# Shaping an antibody interface against a DUF1508 protein

The target was a DUF1508 domain-containing protein from Pseudonocardiaceae, possibly a single domain of it: MGEADRWRWRMSGYDDRVHAFPSDERPASFVEAACTHSVPFGKIRSTHEGPRCLACLLIIGDRLAEQHSISAFDQ

The starting binder was an antibody Fv: VH: EVQLVQSGAEVKKPGESLKISCRGSGYNSTGYAIGWVRQMPGKGLEWMGIIHPYYSFTRYSPSFQGQVTISADKSINTAYLQWSSLKASDTAMYYCARLSYSRRGGGHFYVYWGQGTLVTVSS VL: DIQMTQSPSSLSASVGDRVTITCRASQSIGDKLNWYQQKPGKTPKLLIYAASSLQSGVPSRFSGSGSGTDFTLTISSLQPEDFATYYCQQTYDEDFFSFGQGTKVEIK

A model of the two together, with the target as the first chain:
């Protein structure tokens, strides 16, 4: 599973921003986004539209950059 | 080493268009955003906005929304700041800076700055 | 929008003095505050991030403190190279990383 597939972008009911949540997250009391924003599972909205969390973008972008760099060396 | 190199100084007249550039090197742009900061003569720093080229994510300060366009060409790791019609009040130094994020501290900050582009707009 | 207000706007001090600059946010920003130094004709230089974290290569005479709405940059013993303008910046609101208006530190 590639790094991009590990994350699901969904709006948090706590701050009305779209965060990167773990793709395989089971229902739990709280779910933690990549930026560590923590929200009850029932407060994660189904929409992926809206203002995206910049911290999540930078964290996921950095992980994607690392993945590409490792692949380049393997060639 | 991380470097941001900005385009050269500009002397323009009111009503003219302008596009200035900020080229990054020494890093993979997928992980970073570029911010623009204005400094009018003798005045303080003003945050104008930011772009993350990989995501095409852009945000503008309320004061600059609709006044400038921030764009990027990720194939050459370059961000742009553009005016369709310059005003004398656009006379300023314009800095670009690379946005960093500390996961441990949970905060955003600018460590790497371009050298600045002086834009002079006079009638 | 979060407004950042610095005080004083300027100050005069002698080498060796303890200098304190304050920055107040119009609402709570947690610890999401940075301090920058800028000398005439030069680019800004990051000193402190996350209110109190000292950036690599910055002398230990610089320190930051505070959380919520009130923040302080302290220079424990002012040096000749510290005469500059200092800016705070909040990054709590990711839509608007507003700066304070600056504090100019001049030689007495």
């Amino acid at each position: 599973m590639g790094e991009a597939d590990r994350w699901r972008w969904r709006m948090s009911g706590y701050d009305d921003r779209v965060h990167a949540f773990p793709s395989d997250e089971r229902p739990a009391s709280f779910v933690e986004a990549a930026c560590t924003h923590s929200v009850p599972f029932g407060k994660i909205r189904s929409t992926h539209e809206g203002p995206r969390c910049l911290a999540c973008l930078l964290i996921i972008g950095d992980r994607l950059a690392e993945q590409h760099s490792i692949s380049a060396f393997d060639q | 080493e991380v470097q941001l190199v900005q385009s050269g100084a500009e002397v323009k007249k009111p009503g003219e268009s302008l596009k200035i550039s900020c080229r990054g090197s020494g890093y993979n742009s997928t992980g970073y955003a570029i911010g623009w900061v204005r400094q009018m003569p003798g005045k303080g720093l003003e945050w104008m906005g930011i772009i993350h080229p990989y995501y095409s994510f852009t945000r503008y300060s309320p004061s600059f929304q609709g006044q400038v366009t921030i764009s990027a060409d990720k194939s050459i790791n370059t961000a742009y700041l553009q005016w369709s019609s310059l005003k004398a009040s656009d006379t300023a130094m314009y800095y670009c800076a690379r946005l960093s994020y500390s996961r441990r501290g949970g905060g955003h900050f600018y460590v790497y700055w371009g050298q600045g582009t002086l834009v002079t707009v006079s009638s | 929008d979060i407004q950042m207000t610095q005080s004083p706007s300027s100050l005069s001090a002698s080498v060796g003095d303890r200098v304190t600059i304050t920055c107040r946010a119009s609402q709570s920003i947690g610890d999401k505050l940075n301090w920058y130094q800028q000398k005439p004709g030069k680019t800004p230089k990051l000193l402190i991030y996350a209110a109190s974290s000292l950036q690599s290569g910055v002398p230990s005479r610089f320190s930051g403190s505070g959380s919520g709405t009130d923040f302080t940059l302290t220079i424990s013993s002012l040096q000749p190279e510290d005469f500059a303008t200092y800016y705070c910046q909040q990054t709590y609101d990711e839509d608007f990383f507003s700066f304070g208006q600056g504090t100019k530190v001049e030689i007495k």

The site lay mainly along a target helix bearing L54, A55, L57, L58, I59 and L64, with R52 in the preceding loop and R17 on a nearby strand. Antibody residues are marked HC (heavy chain) or LC (light chain) and numbered sequentially along each chain; unmarked residues belong to the target. All structures and effects on binding were predicted by computer, and none was measured. Each variant was built on the parent sequence, meaning the best design up to that point.

## CDR-H2 and the start of the helix

The first substitution was HC Y55F. The tyrosine lay against R52, L57 and G61, hydrogen-bonded to the backbone of the latter two, and bonded to R52 through its own backbone. The variant was superior by the score and became the parent sequence. Phenylalanine kept the bond to R52 and rested on L57, I60 and G61, suggesting that a plain ring suited this nonpolar patch better than one carrying a hydroxyl.

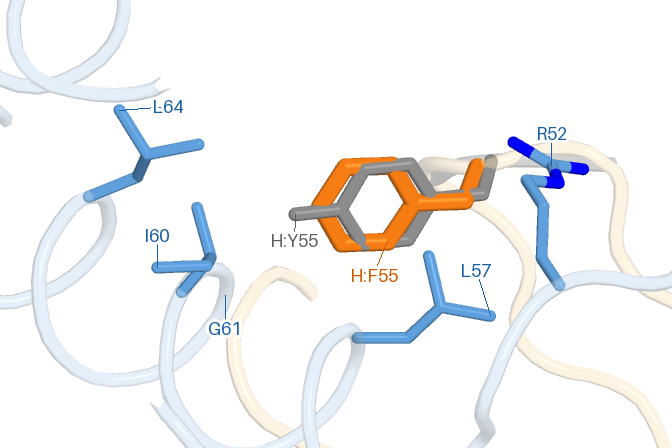
HC Y55F beside R52, L57, I60 and G61, with the old side chain gray, the new one orange and target residues blue. The close-ups each come from a single predicted structure, whose polar contacts are dashed; some don't hold up in repeat predictions, and the text doesn't count them.

LC E94L replaced a CDR-L3 glutamate that touched L54 and hydrogen-bonded to the backbone of L54 and A55. It was computed to be highly unfavorable, and the complex could not be modelled reliably. Backbone NH groups in the first turn of a helix lack partners within it. A carboxylate can cap them, and leucine probably failed because it cannot.

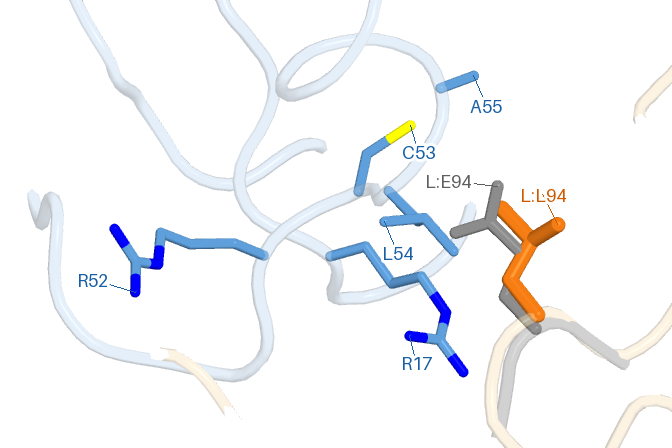
LC E94L, overlaid on the parent's pose, near R17, L54 and A55.

## CDR-H3 and the middle of the helix

In HC H108L, the residue exchanged was a histidine resting on L54 and A55. This variant scored as inferior to the parent sequence. Leucine reached only A55, while HC Y101 traded A55 for D62 and HC R103 lost I59. The flat histidine ring may have helped position the whole loop.

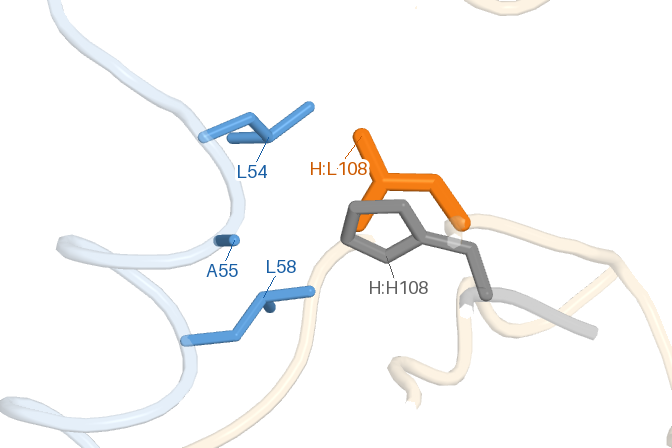
HC H108L with L54, A55 and L58.

HC Y101A removed an aromatic ring that spanned A55, L58 and I59. The result was far inferior by the score, and no dependable model of the complex emerged. A methyl group was presumably too small to cover this hydrophobic stretch.

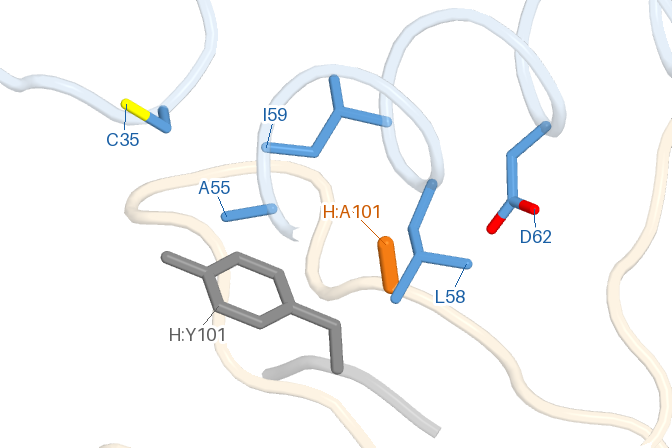
HC Y101A facing A55, L58, I59 and D62.

## The far end of the helix

HC G31F placed a ring in CDR-H1, where glycine had only grazed L58, G61 and D62. The score was essentially unchanged, so the parent sequence stood. Phenylalanine met G61, L64, A65 and H68, but HC N28 lost A65, and HC T30 and HC F55 lost G61. Gains and losses apparently cancelled.

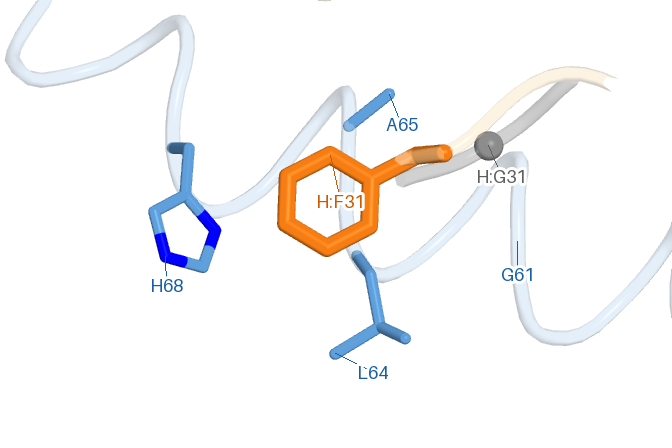
HC G31F near G61, L64, A65 and H68, with the parent overlaid on the new pose.

The next variant, HC Y54S, shortened a CDR-H2 side chain that leaned on L64. The computed effect was unfavorable. Serine made no lasting contact with the target, which suggested that the tyrosine's reach to L64 was useful.

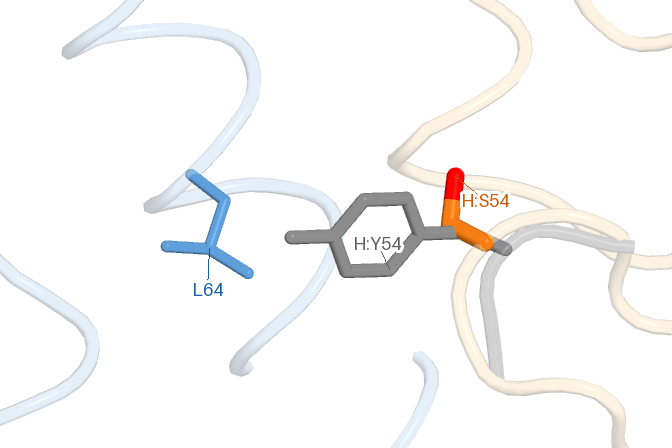
HC Y54S opposite L64.

HC G31F + HC I34T revisited the glycine that skimmed the helix and also changed an isoleucine with no persistent target contact. By the score, the pair was superior, and both substitutions were carried forward. HC F31 lay on L64, A65 and H68, while HC F55 gained W9 and HC I50 gained L54. Since HC G31F alone had been neutral, HC I34T made the difference in this background. The threonine did not engage the target, so it may have acted by adjusting neighboring loops.

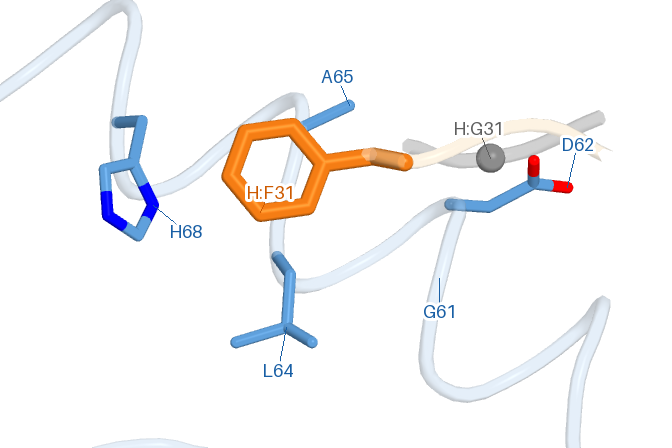
HC G31F, from the double variant, with L64, A65 and H68.

## CDR-L3 and the hydrophobic center

HC H52F + LC D95M altered a histidine at the fringe of L57, L58 and G61 and an aspartate that formed a salt bridge with R17. The combination was computed to be unfavorable. HC F52 settled against L57 and L58, but LC M95 found no stable partner. LC E94 took over the bridge to R17 and lost its bond to the A55 backbone. A weakened helix cap was one possible cause, though neither substitution was tested alone.

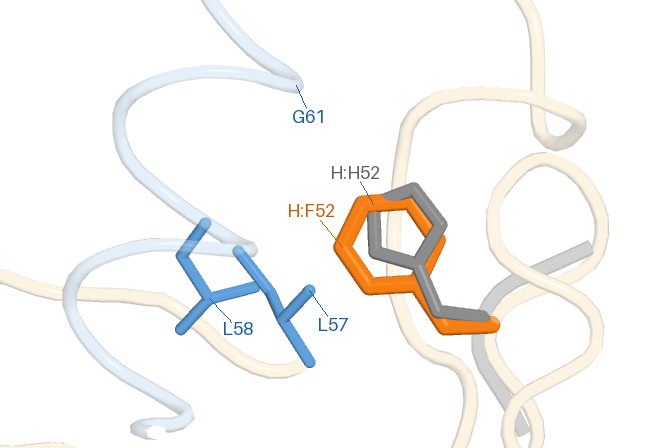
HC H52F alongside L57, L58 and G61.

HC Y101D + LC D95P changed the tyrosine covering A55, L58 and I59 together with the same partner of R17. It proved inferior by the score. HC D101 retained only L58, LC P95 merely brushed L54, and LC E94 again lost its bond to A55. Reduced nonpolar cover and the missing salt bridge could both have contributed.

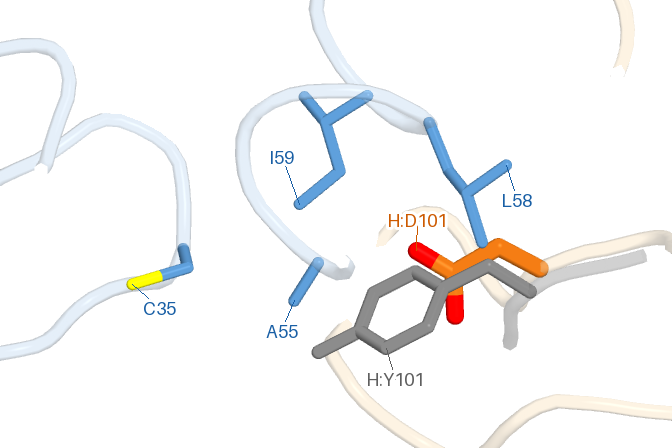
HC Y101D with A55, L58 and I59.

HC S100A + LC E94D + LC D95M replaced a serine in marginal contact with L58, the capping glutamate and the aspartate paired with R17. Together they were computed to be favorable, and all three entered the parent sequence. LC D94 both bridged to R17 and bonded to the L54 backbone, while LC M95 lay against P51. HC R59 gained a bond to the R52 backbone, and HC A100 remained marginal. One short acid seemed to do the work of two, freeing its neighbor for nonpolar contact, although no single substitution could be credited.

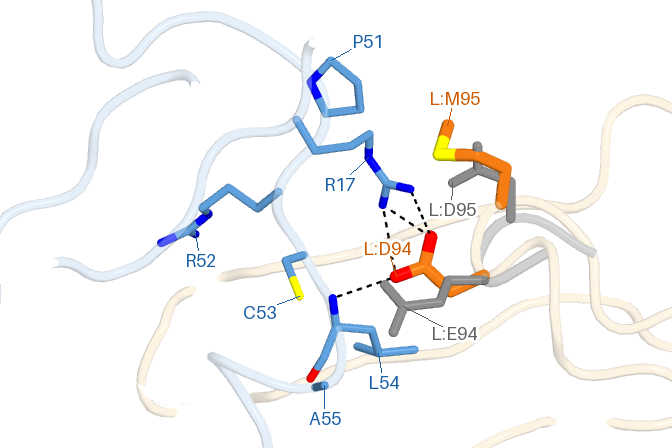
LC E94D + LC D95M among R17, P51, R52 and L54.

HC L99D + LC D94S exchanged a leucine seated on L54 and L58 and the aspartate linking R17 with the L54 backbone. The variant was markedly inferior by the score. HC D99 kept L58 but sat near the like-charged D62, and HC Y101 lost A55 and L58. LC S94 hydrogen-bonded to R17 and, backbone to backbone, to L54. Placing a charge among leucines and removing a salt bridge were both plausible costs.

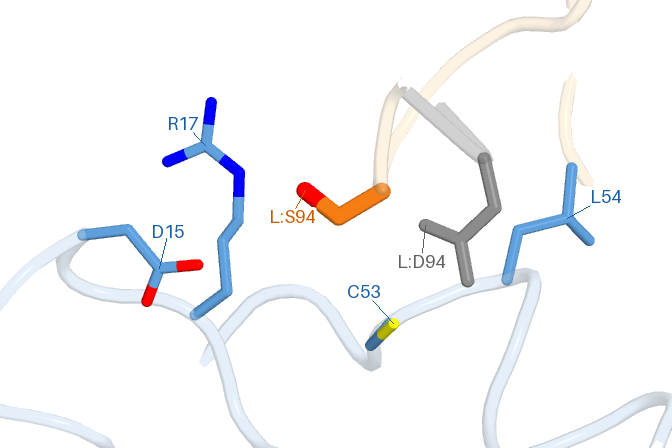
LC D94S near R17, C53 and L54, with the parent overlaid on the new pose.

LC D94Y changed that same partner of R17 and L54 on its own. The computation found it strongly unfavorable. Tyrosine touched L54 and A55 but made neither the salt bridge nor the backbone bond, and HC L99 and HC Y101 lost central contacts. With the leucine and serine variants, this pointed to a need for a carboxylate here.

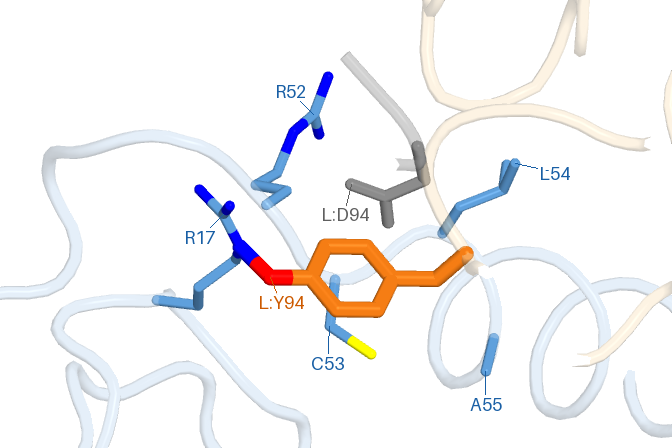
LC D94Y beside R17, L54 and A55.

## The heavy-chain loops along the helix

HC F31H put a smaller, more polar ring where phenylalanine had met L64, A65 and H68. The score rated it inferior. Histidine held L64 and A65 but not H68, so the larger hydrophobic ring probably fitted this end of the helix better.

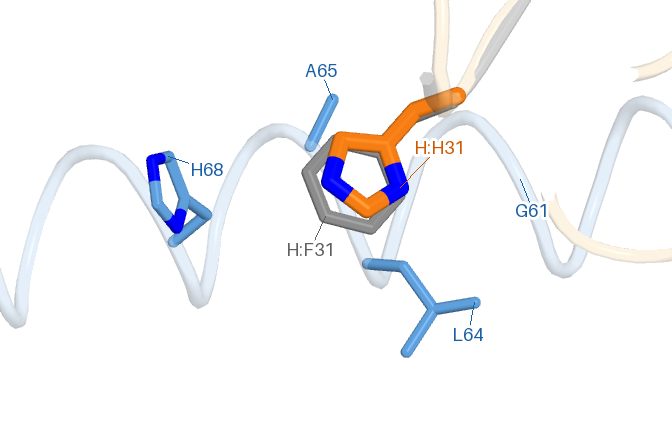
HC F31H with L64, A65 and H68.

HC N28K + HC Y32T + HC R103E altered an asparagine hydrogen-bonded to H68, a tyrosine on A65, and an arginine that touched I59 near the like-charged R63. The set was computed to be very unfavorable. HC E103 formed a salt bridge with R63 and HC T32 met D62, but HC K28 disengaged. HC F31 also lost H68, HC F55 its bond to R52, and HC L99 its contact with L54. A new charge pair apparently could not repay such widespread losses.

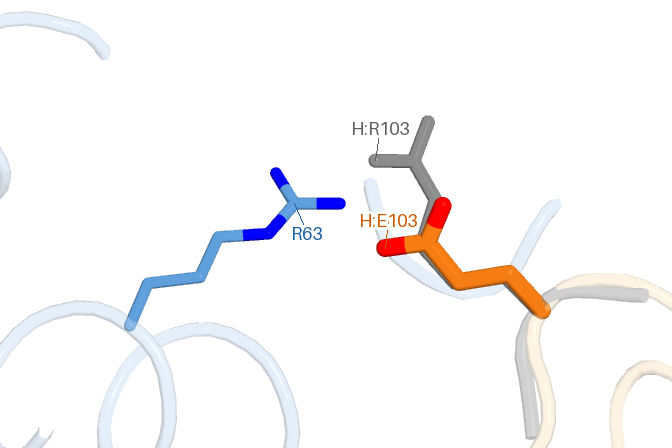
HC R103E opposite R63, with the parent overlaid on the new pose.

HC H52V + HC Y54I + HC Y101V put branched aliphatic residues in place of the histidine skirting L57, L58 and G61, the tyrosine on L64, and the tyrosine across A55, L58 and I59. This variant was far inferior by the score. HC V52 and HC I54 scarcely reached the target, HC V101 met L58, I59 and D62 but not A55, and both HC L99 and HC H108 lost L54. Hydrophobicity alone seemed a poor replacement for the reach and shape of the rings, though their separate roles were unresolved.

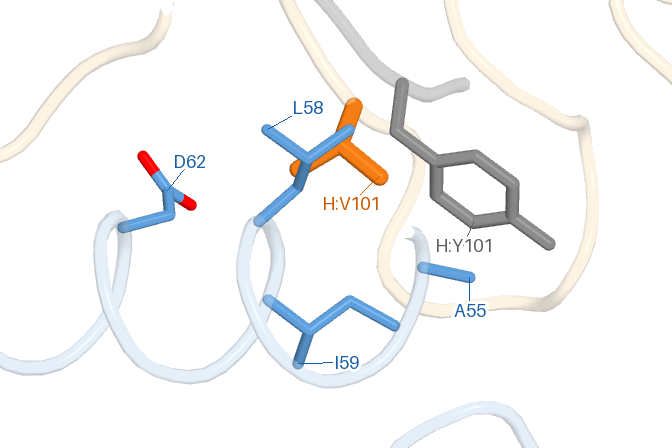
HC Y101V facing A55, L58, I59 and D62.

HC T58I changed a CDR-H2 threonine that had no consistent contact with the target. It was computed to be about neutral and was not retained. Isoleucine likewise stayed clear of the target, which probably explained the indifference.

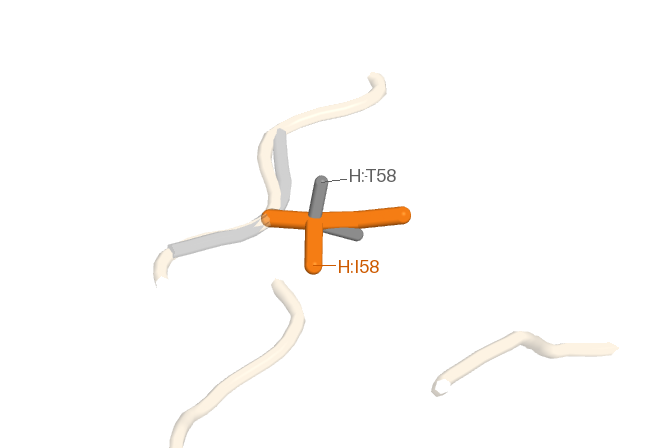
HC T58I, with no target residue near enough to be drawn.

## The whole interface

The best design carried HC G31F + HC I34T + HC Y55F + HC S100A + LC E94D + LC D95M. It was far superior to the start by the score, and its interface was predicted with confidence.

Its sequence was: VH: EVQLVQSGAEVKKPGESLKISCRGSGYNSTFYATGWVRQMPGKGLEWMGIIHPYFSFTRYSPSFQGQVTISADKSINTAYLQWSSLKASDTAMYYCARLAYSRRGGGHFYVYWGQGTLVTVSS VL: DIQMTQSPSSLSASVGDRVTITCRASQSIGDKLNWYQQKPGKTPKLLIYAASSLQSGVPSRFSGSGSGTDFTLTISSLQPEDFATYYCQQTYDDMFFSFGQGTKVEIK

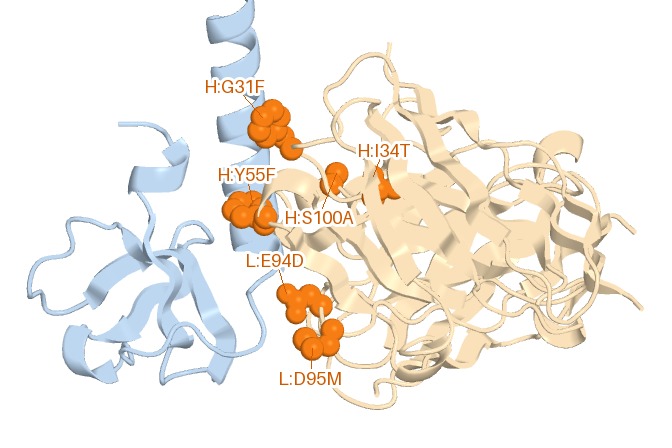
The final complex, with the target pale blue, the binder pale orange and the substituted side chains as orange spheres.

The predictions favored broad nonpolar cover of the helix and an acidic anchor at its start. The anchor was LC 94, where aspartate reached both R17 and the L54 backbone; methionine at LC 95 was favored only in a combination that included this aspartate. HC L99, HC Y101 and HC H108 covered the center around L54, A55, L58 and I59. Phenylalanine suited HC 55 beside L57 and I60, while the far end preferred the rings of HC Y54 and HC F31, the latter accompanied by HC T34.

The predictions argued against removing the acid at LC 94, shrinking the contacting rings or swapping them for aliphatic groups, and, less directly, placing acids at HC 99 or HC 101. New contacts at the rim brought no computed benefit when the hold around L54 loosened with them.